The starting design is an antibody Fv that sits across two helical stretches of a DUF1801 domain-containing protein from Bacteroidota. All structures and binding effects described here are computed, and none has been measured.

Target sequence: MNQDKEATHFIEKAGEEQREILKLLRNLIAQAVPEAKEQFKWNRPVYGTQKDFSYLQTAKNYVTLGFFNFKKVDDPKRLLEGTGKQMRHIKISKKEDIKAELFSTMLHQAAKQSGN

Starting design: VH: EVKLHQSGAELVNPGASVKISCKAPGYNVTSHFLEWVKQRPGHGLEWIGEILPSLDYINYNEKFKDKATFTADTSSNTAYMQLSSLTSDDSAVYYCAKLIRRYWGQGTTVTVSS VL: DIELTQSPSSMYASLGERVTITCKASQDISKTLNWFQQKPGKSPKTLIYHSTSLADGVPSRFSGSGSGQDYSLIISSLEFEDMGIYYCLQGAELPLTFGGGTKLELK

Co-folded model of the target and the binder:
Amino acid sequence: MNQDKEATHFIEKAGEEQREILKLLRNLIAQAVPEAKEQFKWNRPVYGTQKDFSYLQTAKNYVTLGFFNFKKVDDPKRLLEGTGKQMRHIKISKKEDIKAELFSTMLHQAAKQSGN
Amino acid sequence: EVKLHQSGAELVNPGASVKISCKAPGYNVTSHFLEWVKQRPGHGLEWIGEILPSLDYINYNEKFKDKATFTADTSSNTAYMQLSSLTSDDSAVYYCAKLIRRYWGQGTTVTVSS
Amino acid sequence: DIELTQSPSSMYASLGERVTITCKASQDISKTLNWFQQKPGKSPKTLIYHSTSLADGVPSRFSGSGSGQDYSLIISSLEFEDMGIYYCLQGAELPLTFGGGTKLELK
């Protein structure tokens, strides 16, 4: 997976704890969906194949792993939050909240529609 | 296909320590999630924990937190697991694996003498 | 911890037979399930990831299915090289946990 310069700047300017989580999530997306492209859109890193499937964002006390279409993604632990029509996100406050195998499965599901 | 290469078999005394290495030719093992797994006959497979060395991330299975220590050397692209205070229960085959990337090392047999 | 129960624990099957191995999780694992094959004296080899995705270099006679708590590995036509032990692994919750294994032997 390529590393977009603006996405890298976004990650590096984040607060120390958020930056560490963002780097872990960026790494996880690259492992889970190697064919993904990283772009910077809507003031955030965005990940896509033929369609955008995920994004990273910061909030005051957490990082979000976002999904553009939550209906494509199984969520047995009820980690997905939000009130949008299609968009949901997972809140990640600390490194220990990162569930690498589960998030990899969710990312793979989210990416499957357009590039598979 | 890139494979993970582990250090050779160990025969050790009770109470000793052993350090197992894990490396991939032409692949930066320290920039990916790396899992450590224990296999004993009759006890199946157990996840010891995971590390992402370049980002200072380690997560131990609580069952192994006082037994195993993960380290890495980014300059040599090598990850390590040290097992301390060895007992006969520690006699097993130990694997490093990149589960997201679907690769396993060949295993390292540790035998703790009786 | 999430418990994975594999069935059967062992079985005999004939060449060309359709083989089904099951893995039941103690709770919903959101298709976060991998299948591995281990031949005697060898390390595990990933067959299926994310419940249904075939790993690179794995023969198309292998397939995976399931969701929620119930998952299956299917070998559509058994070949001699398919003998070994099959394990499932869940990644939905830490610690990662493995099924107890299914030993597949030629009849």

Binder residues are labelled heavy or light and numbered sequentially along each chain, not by an antibody scheme. Residues without a chain label belong to the target.

Heavy F33, L52, L55 and Y57 cover a patch around target L24 and L28, while heavy I100 in CDR-H3 lies against Q31, A100 and S104. The light chain meets the helix carrying E101, T105 and H108, along with the loop from D74 to K77. Each mutant is made from, and compared with, the parent sequence, meaning the best design so far.

Basically, heavy L52→R with light D28→N pushes predicted binding sharply downward. In the parent, heavy L52 rests on L24 and N27, and light D28 on P76. The mutant has no reliable modelled pose. A charged arginine may suit the hydrophobic L24 poorly, but the two swaps cannot be separated.

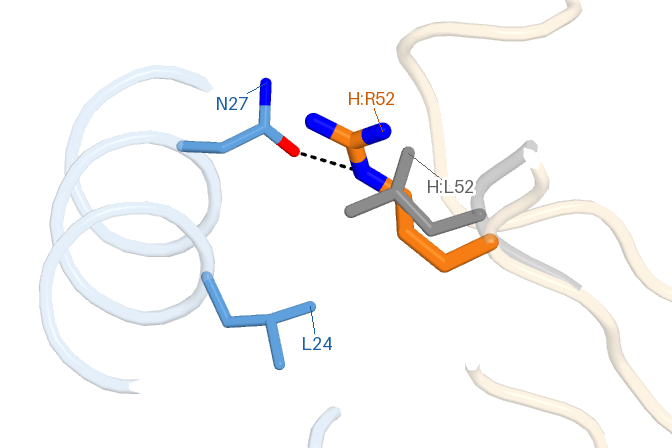
Heavy L52→R near target L24 and N27, with the old side chain gray, the new one orange and target residues blue. The close-ups each come from a single predicted structure, whose polar contacts are dashed; only those that persist from model to model count as bonds in the text.

For heavy H32→N with heavy Y57→F, the predicted outcome is essentially no change in affinity. Heavy 32 still touches Q31, heavy 57 still lies on L24 and K95, and heavy F33 adds a contact with Q31. The parent sequence stays.

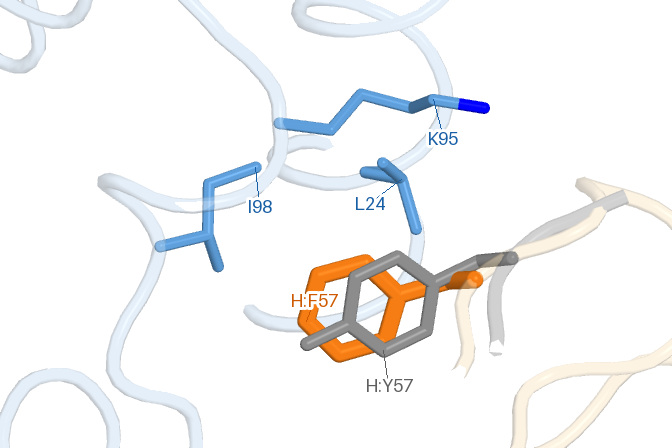
Heavy Y57→F beside target L24, K95 and I98.

If the binder takes on heavy H32→P and heavy L55→T, its engagement with the target is expected to be severely impaired. The old residues touch Q31 and the K23–L24 pair respectively, and the mutant cannot be placed with confidence. Proline may distort CDR-H1, threonine may cover too little surface, or both.

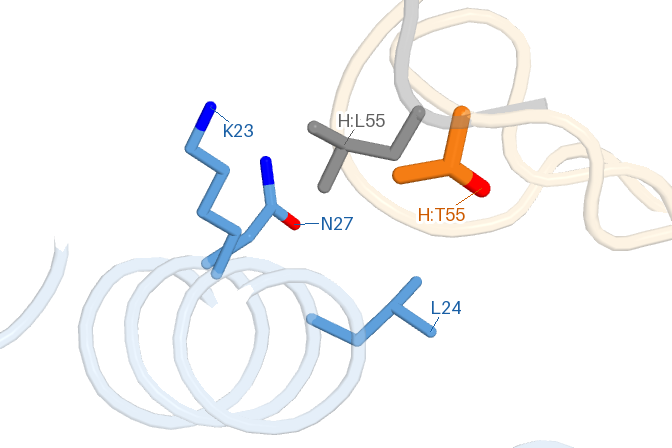
Heavy L55→T, overlaid on the parent's pose, with target K23, L24 and N27.

Heavy Y57→F alone pushes predicted binding upward and joins the parent sequence. The ring keeps L24 and K95 and adds I98, although heavy L52 loses L24 and light H50 loses its hydrogen bond to S104. This largely nonpolar spot seems to prefer a ring without a hydroxyl. The result also suggests that heavy H32→N cancels the benefit in the earlier pairing.

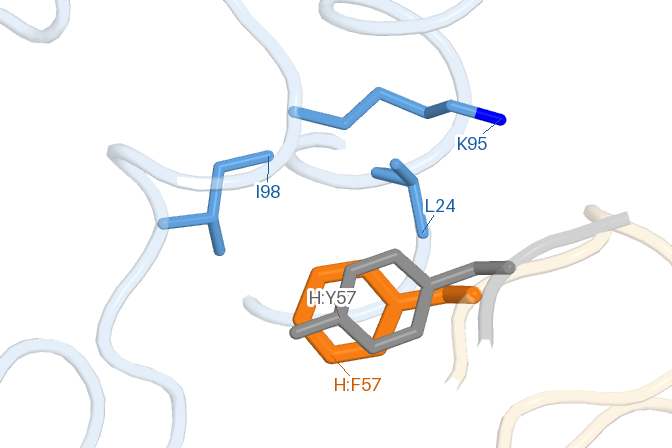
Heavy Y57→F among target L24, K95 and I98.

For light K31→S, the prediction is about the same affinity, so the swap is not kept. A salt bridge to D74 becomes a hydrogen bond to the same residue, suggesting that a neutral polar partner is enough there.

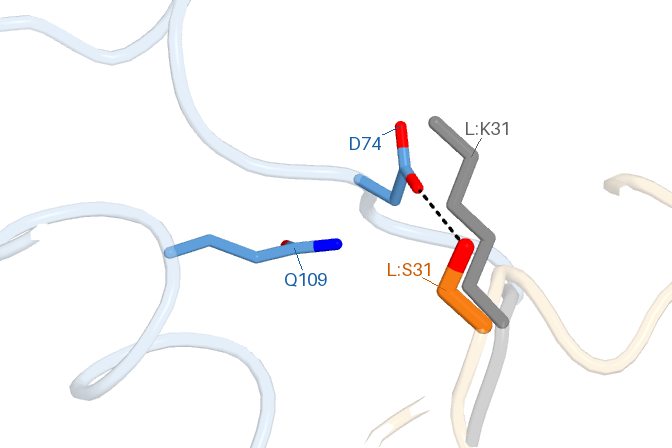
Light K31→S with target D74 and Q109.

If the binder takes on heavy I100→H, its modelled engagement is impaired. Isoleucine spans Q31, A100 and S104, whereas histidine rests on A32 instead, and heavy R101 loses Q31 as well. A branched aliphatic side chain probably fits between the helices better than a flat, polar ring.

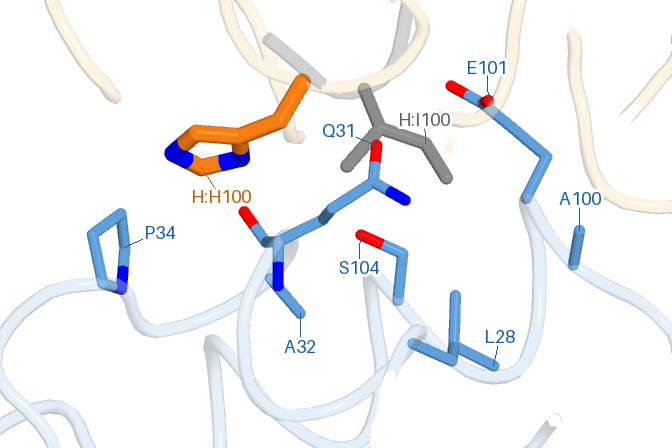
Heavy I100→H amid target residues including Q31, A32, A100 and S104.

Basically, heavy L99→N pushes computed binding downward. The leucine only grazes E101. Asparagine makes contact with Q31, but heavy I100 loses Q31 and A100, and heavy R101 loses Q31. The leucine may therefore matter by holding CDR-H3 in shape for its neighbours.

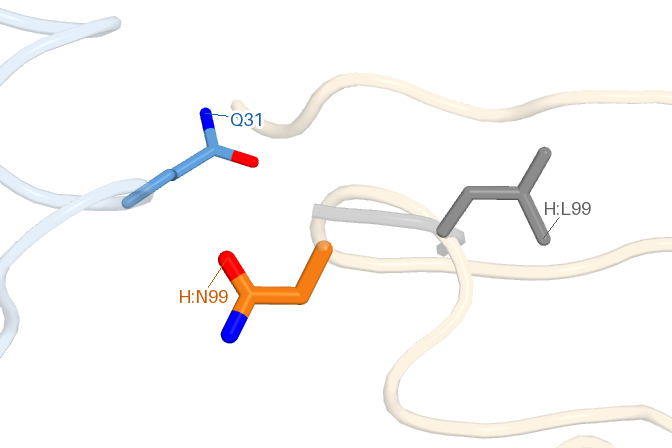
Heavy L99→N near target Q31, with the parent overlaid on the mutant's pose.

For heavy F33→W, the predicted outcome is a loss of affinity. Tryptophan keeps L28, Q31 and A100, reaches L24, and hydrogen-bonds to N27 and, through its backbone, to Q31. However, heavy D56 loses its backbone hydrogen bond to K95, heavy I100 loses A100, and heavy R101 loses Q31. The larger ring appears to gain contacts at the expense of the surrounding loops.

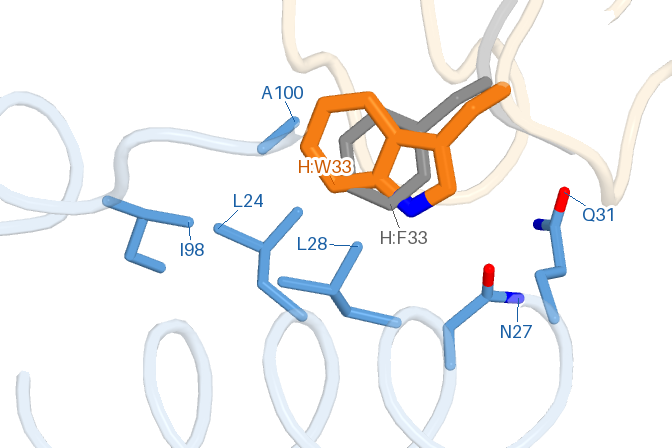
Heavy F33→W with target L24, N27, L28, Q31, I98 and A100.

With heavy F57→E, engagement is expected to be greatly impaired. The parent's ring lies on L24, K95 and I98, and the mutant finds no dependable pose. Although glutamate could in principle pair with K95, the site seems to need nonpolar cover, consistent with its preference for phenylalanine over tyrosine.

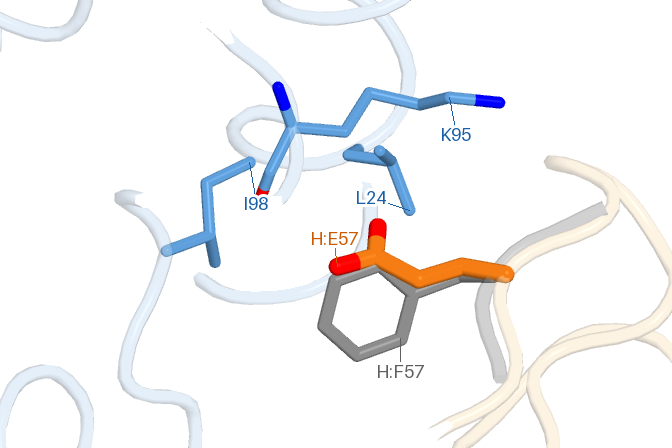
Heavy F57→E, overlaid on the parent's pose, with target L24, K95 and I98.

Basically, light T52→D pushes predicted binding upward, and the swap is carried forward. Threonine has no consistent contact with the target, while aspartate just reaches K112. Attraction between opposite charges is a plausible reason, though so faint a contact is thin evidence.

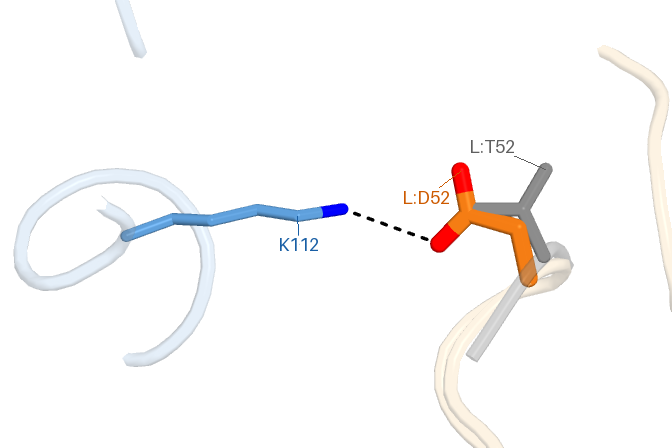
Light T52→D and target K112.

For light T32→Y, the predicted outcome is a large loss of affinity. Threonine fits against E101 and T105 and hydrogen-bonds to the latter. No convincing pose emerges with tyrosine, which is probably too bulky for a position so close to the helix.

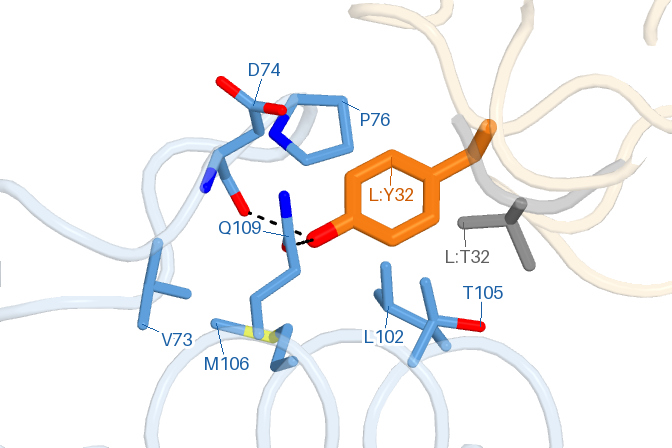
Light T32→Y amid target residues including D74, P76, L102 and T105.

If the binder takes on heavy R101→M, its engagement is predicted to be impaired. Both side chains lie against Q31, so the contacts do not explain the drop. Arginine's charge or hydrogen-bonding ability may contribute.

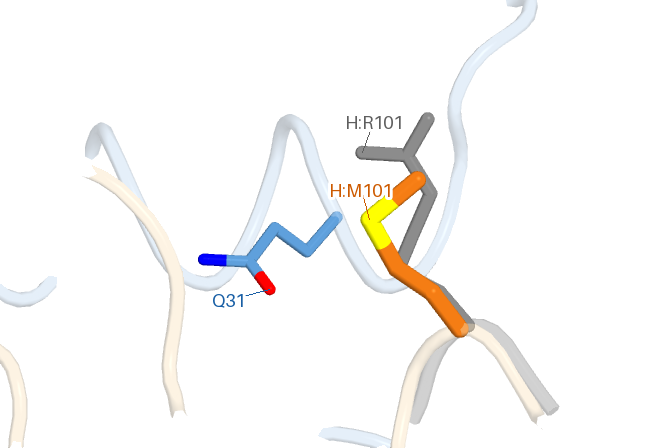
Heavy R101→M beside target Q31.

Heavy L52→F pushes modelled binding upward and enters the parent sequence. The leucine by now rests only on N27, whereas phenylalanine covers L24 too. Heavy F33 also reaches L24, and heavy H32 trades its Q31 contact for a hydrogen bond to N27. A larger nonpolar side chain seems to fill this patch more completely.

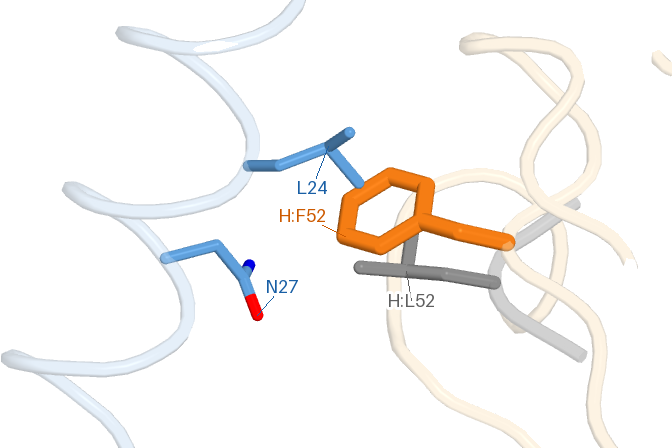
Heavy L52→F with target L24 and N27.

For heavy H32→N with light L96→K, the predicted outcome is a gain of affinity, and both swaps are kept. Heavy N32 hydrogen-bonds to Q31 as well as N27, and light K96 turns a plain contact with E101 into a salt bridge. Heavy R102 also pairs with E101, heavy F33 reaches N27, and heavy R101 switches from resting on Q31 to hydrogen-bonding with its backbone. Light T32 loses its packing against T105, and light G91 its backbone hydrogen bond to L102. Matching the charge of E101 is an appealing explanation, but neither swap is tested alone.

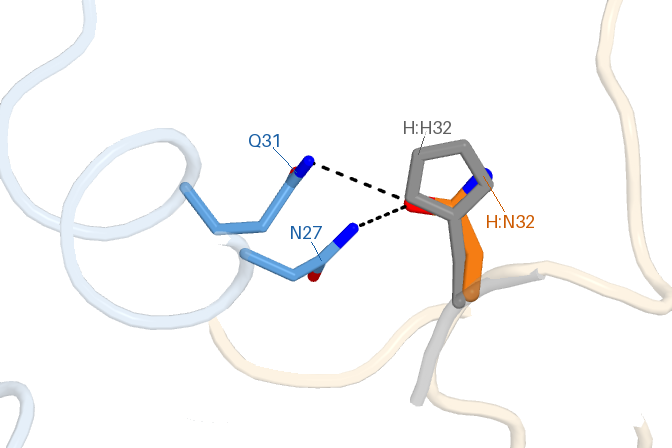
Heavy H32→N with target N27 and Q31.

If the binder takes on heavy R102→L, its engagement is expected to be roughly preserved, and the parent sequence stays. Leucine gives up the salt bridge to E101 and makes no lasting target contact, while light K96 adds packing against that glutamate. A second positive partner for E101 thus looks dispensable.

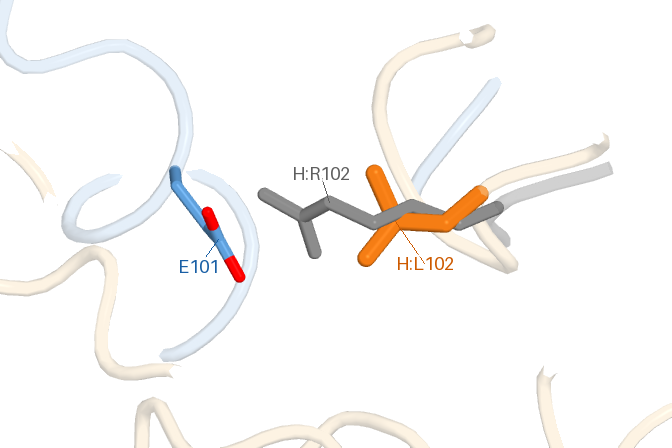
Heavy R102→L near target E101.

Basically, heavy L55→W with light G91→Y pushes predicted binding steeply downward. In the parent, heavy L55 lies on E20, K23 and L24 and hydrogen-bonds through its backbone to K95, while light G91 only brushes E101 and L102. The mutant has no trustworthy pose. Either large ring could crowd the interface, and losing glycine could also strain CDR-L3.

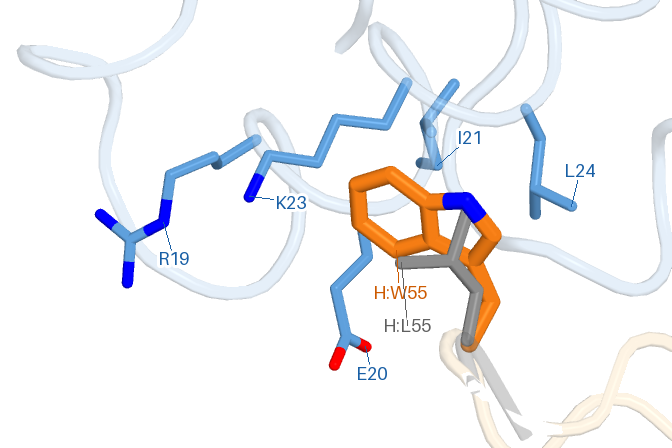
Heavy L55→W, overlaid on the parent's pose, with target residues including E20, K23 and L24.

For heavy D56→S, the predicted outcome is no real change in affinity, and the swap is left out. The backbone hydrogen bond to K95 fades to a glancing contact, suggesting that neither this bond nor the acidic side chain is essential.

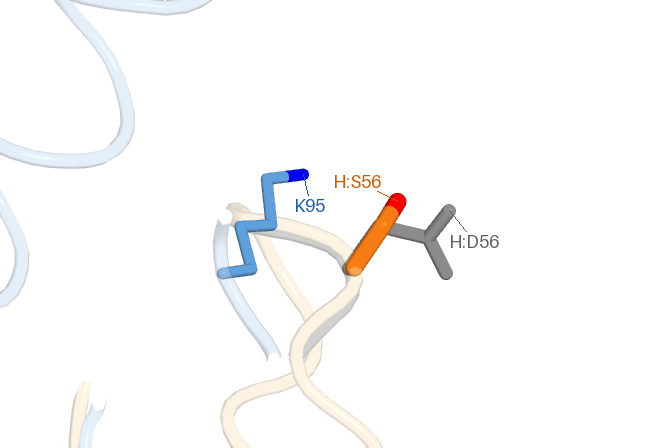
Heavy D56→S beside target K95.

The best design overall carries heavy H32→N, L52→F and Y57→F together with light T52→D and L96→K. It is predicted to bind far better than the starting design, and its interface is modelled with confidence.

Final design: VH: EVKLHQSGAELVNPGASVKISCKAPGYNVTSNFLEWVKQRPGHGLEWIGEIFPSLDFINYNEKFKDKATFTADTSSNTAYMQLSSLTSDDSAVYYCAKLIRRYWGQGTTVTVSS VL: DIELTQSPSSMYASLGERVTITCKASQDISKTLNWFQQKPGKSPKTLIYHSDSLADGVPSRFSGSGSGQDYSLIISSLEFEDMGIYYCLQGAELPKTFGGGTKLELK

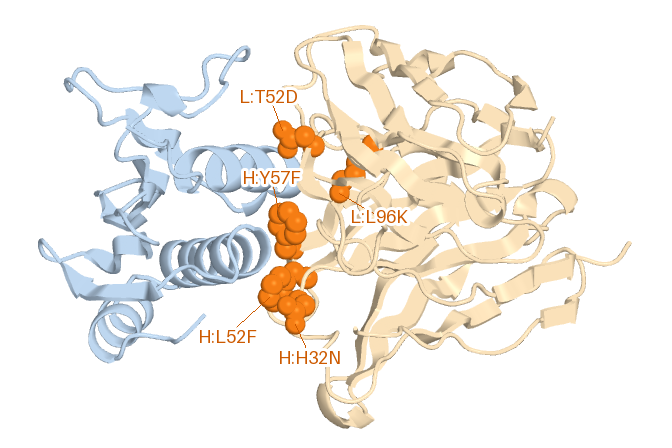
The final complex, with the target pale blue, the binder pale orange and side chains that differ from the start as orange spheres.

Against this target, the predictions favor well-fitted nonpolar cover around L24, L28 and I98. Phenylalanine is preferred to tryptophan at heavy 33, to leucine at heavy 52 and to tyrosine at heavy 57. Heavy L55 completes the patch, though it is only ever changed alongside another residue. In CDR-H3, they favor heavy I100 between the helices, heavy L99 as its likely support, and arginine over methionine at heavy 101.

Around that core, the predictions favor polar and charged partners: a small hydrogen-bonding residue at light 32 for T105, and an acid at light 52, which forms a salt bridge with K112 in the final model. Heavy N32 facing N27 and Q31 and light K96 facing E101 are supported as a pair. Light 31, heavy 56 and heavy 102 each tolerate the uncharged replacement tried.

The changes to avoid, as modelled, are an acid at heavy 57, polar replacements at heavy 99 and 100, and oversized rings at heavy 33 and light 32. Arginine at heavy 52, proline at heavy 32, threonine or tryptophan at heavy 55, asparagine at light 28 and tyrosine at light 91 are suspect too, but the evidence against them comes only from double mutants.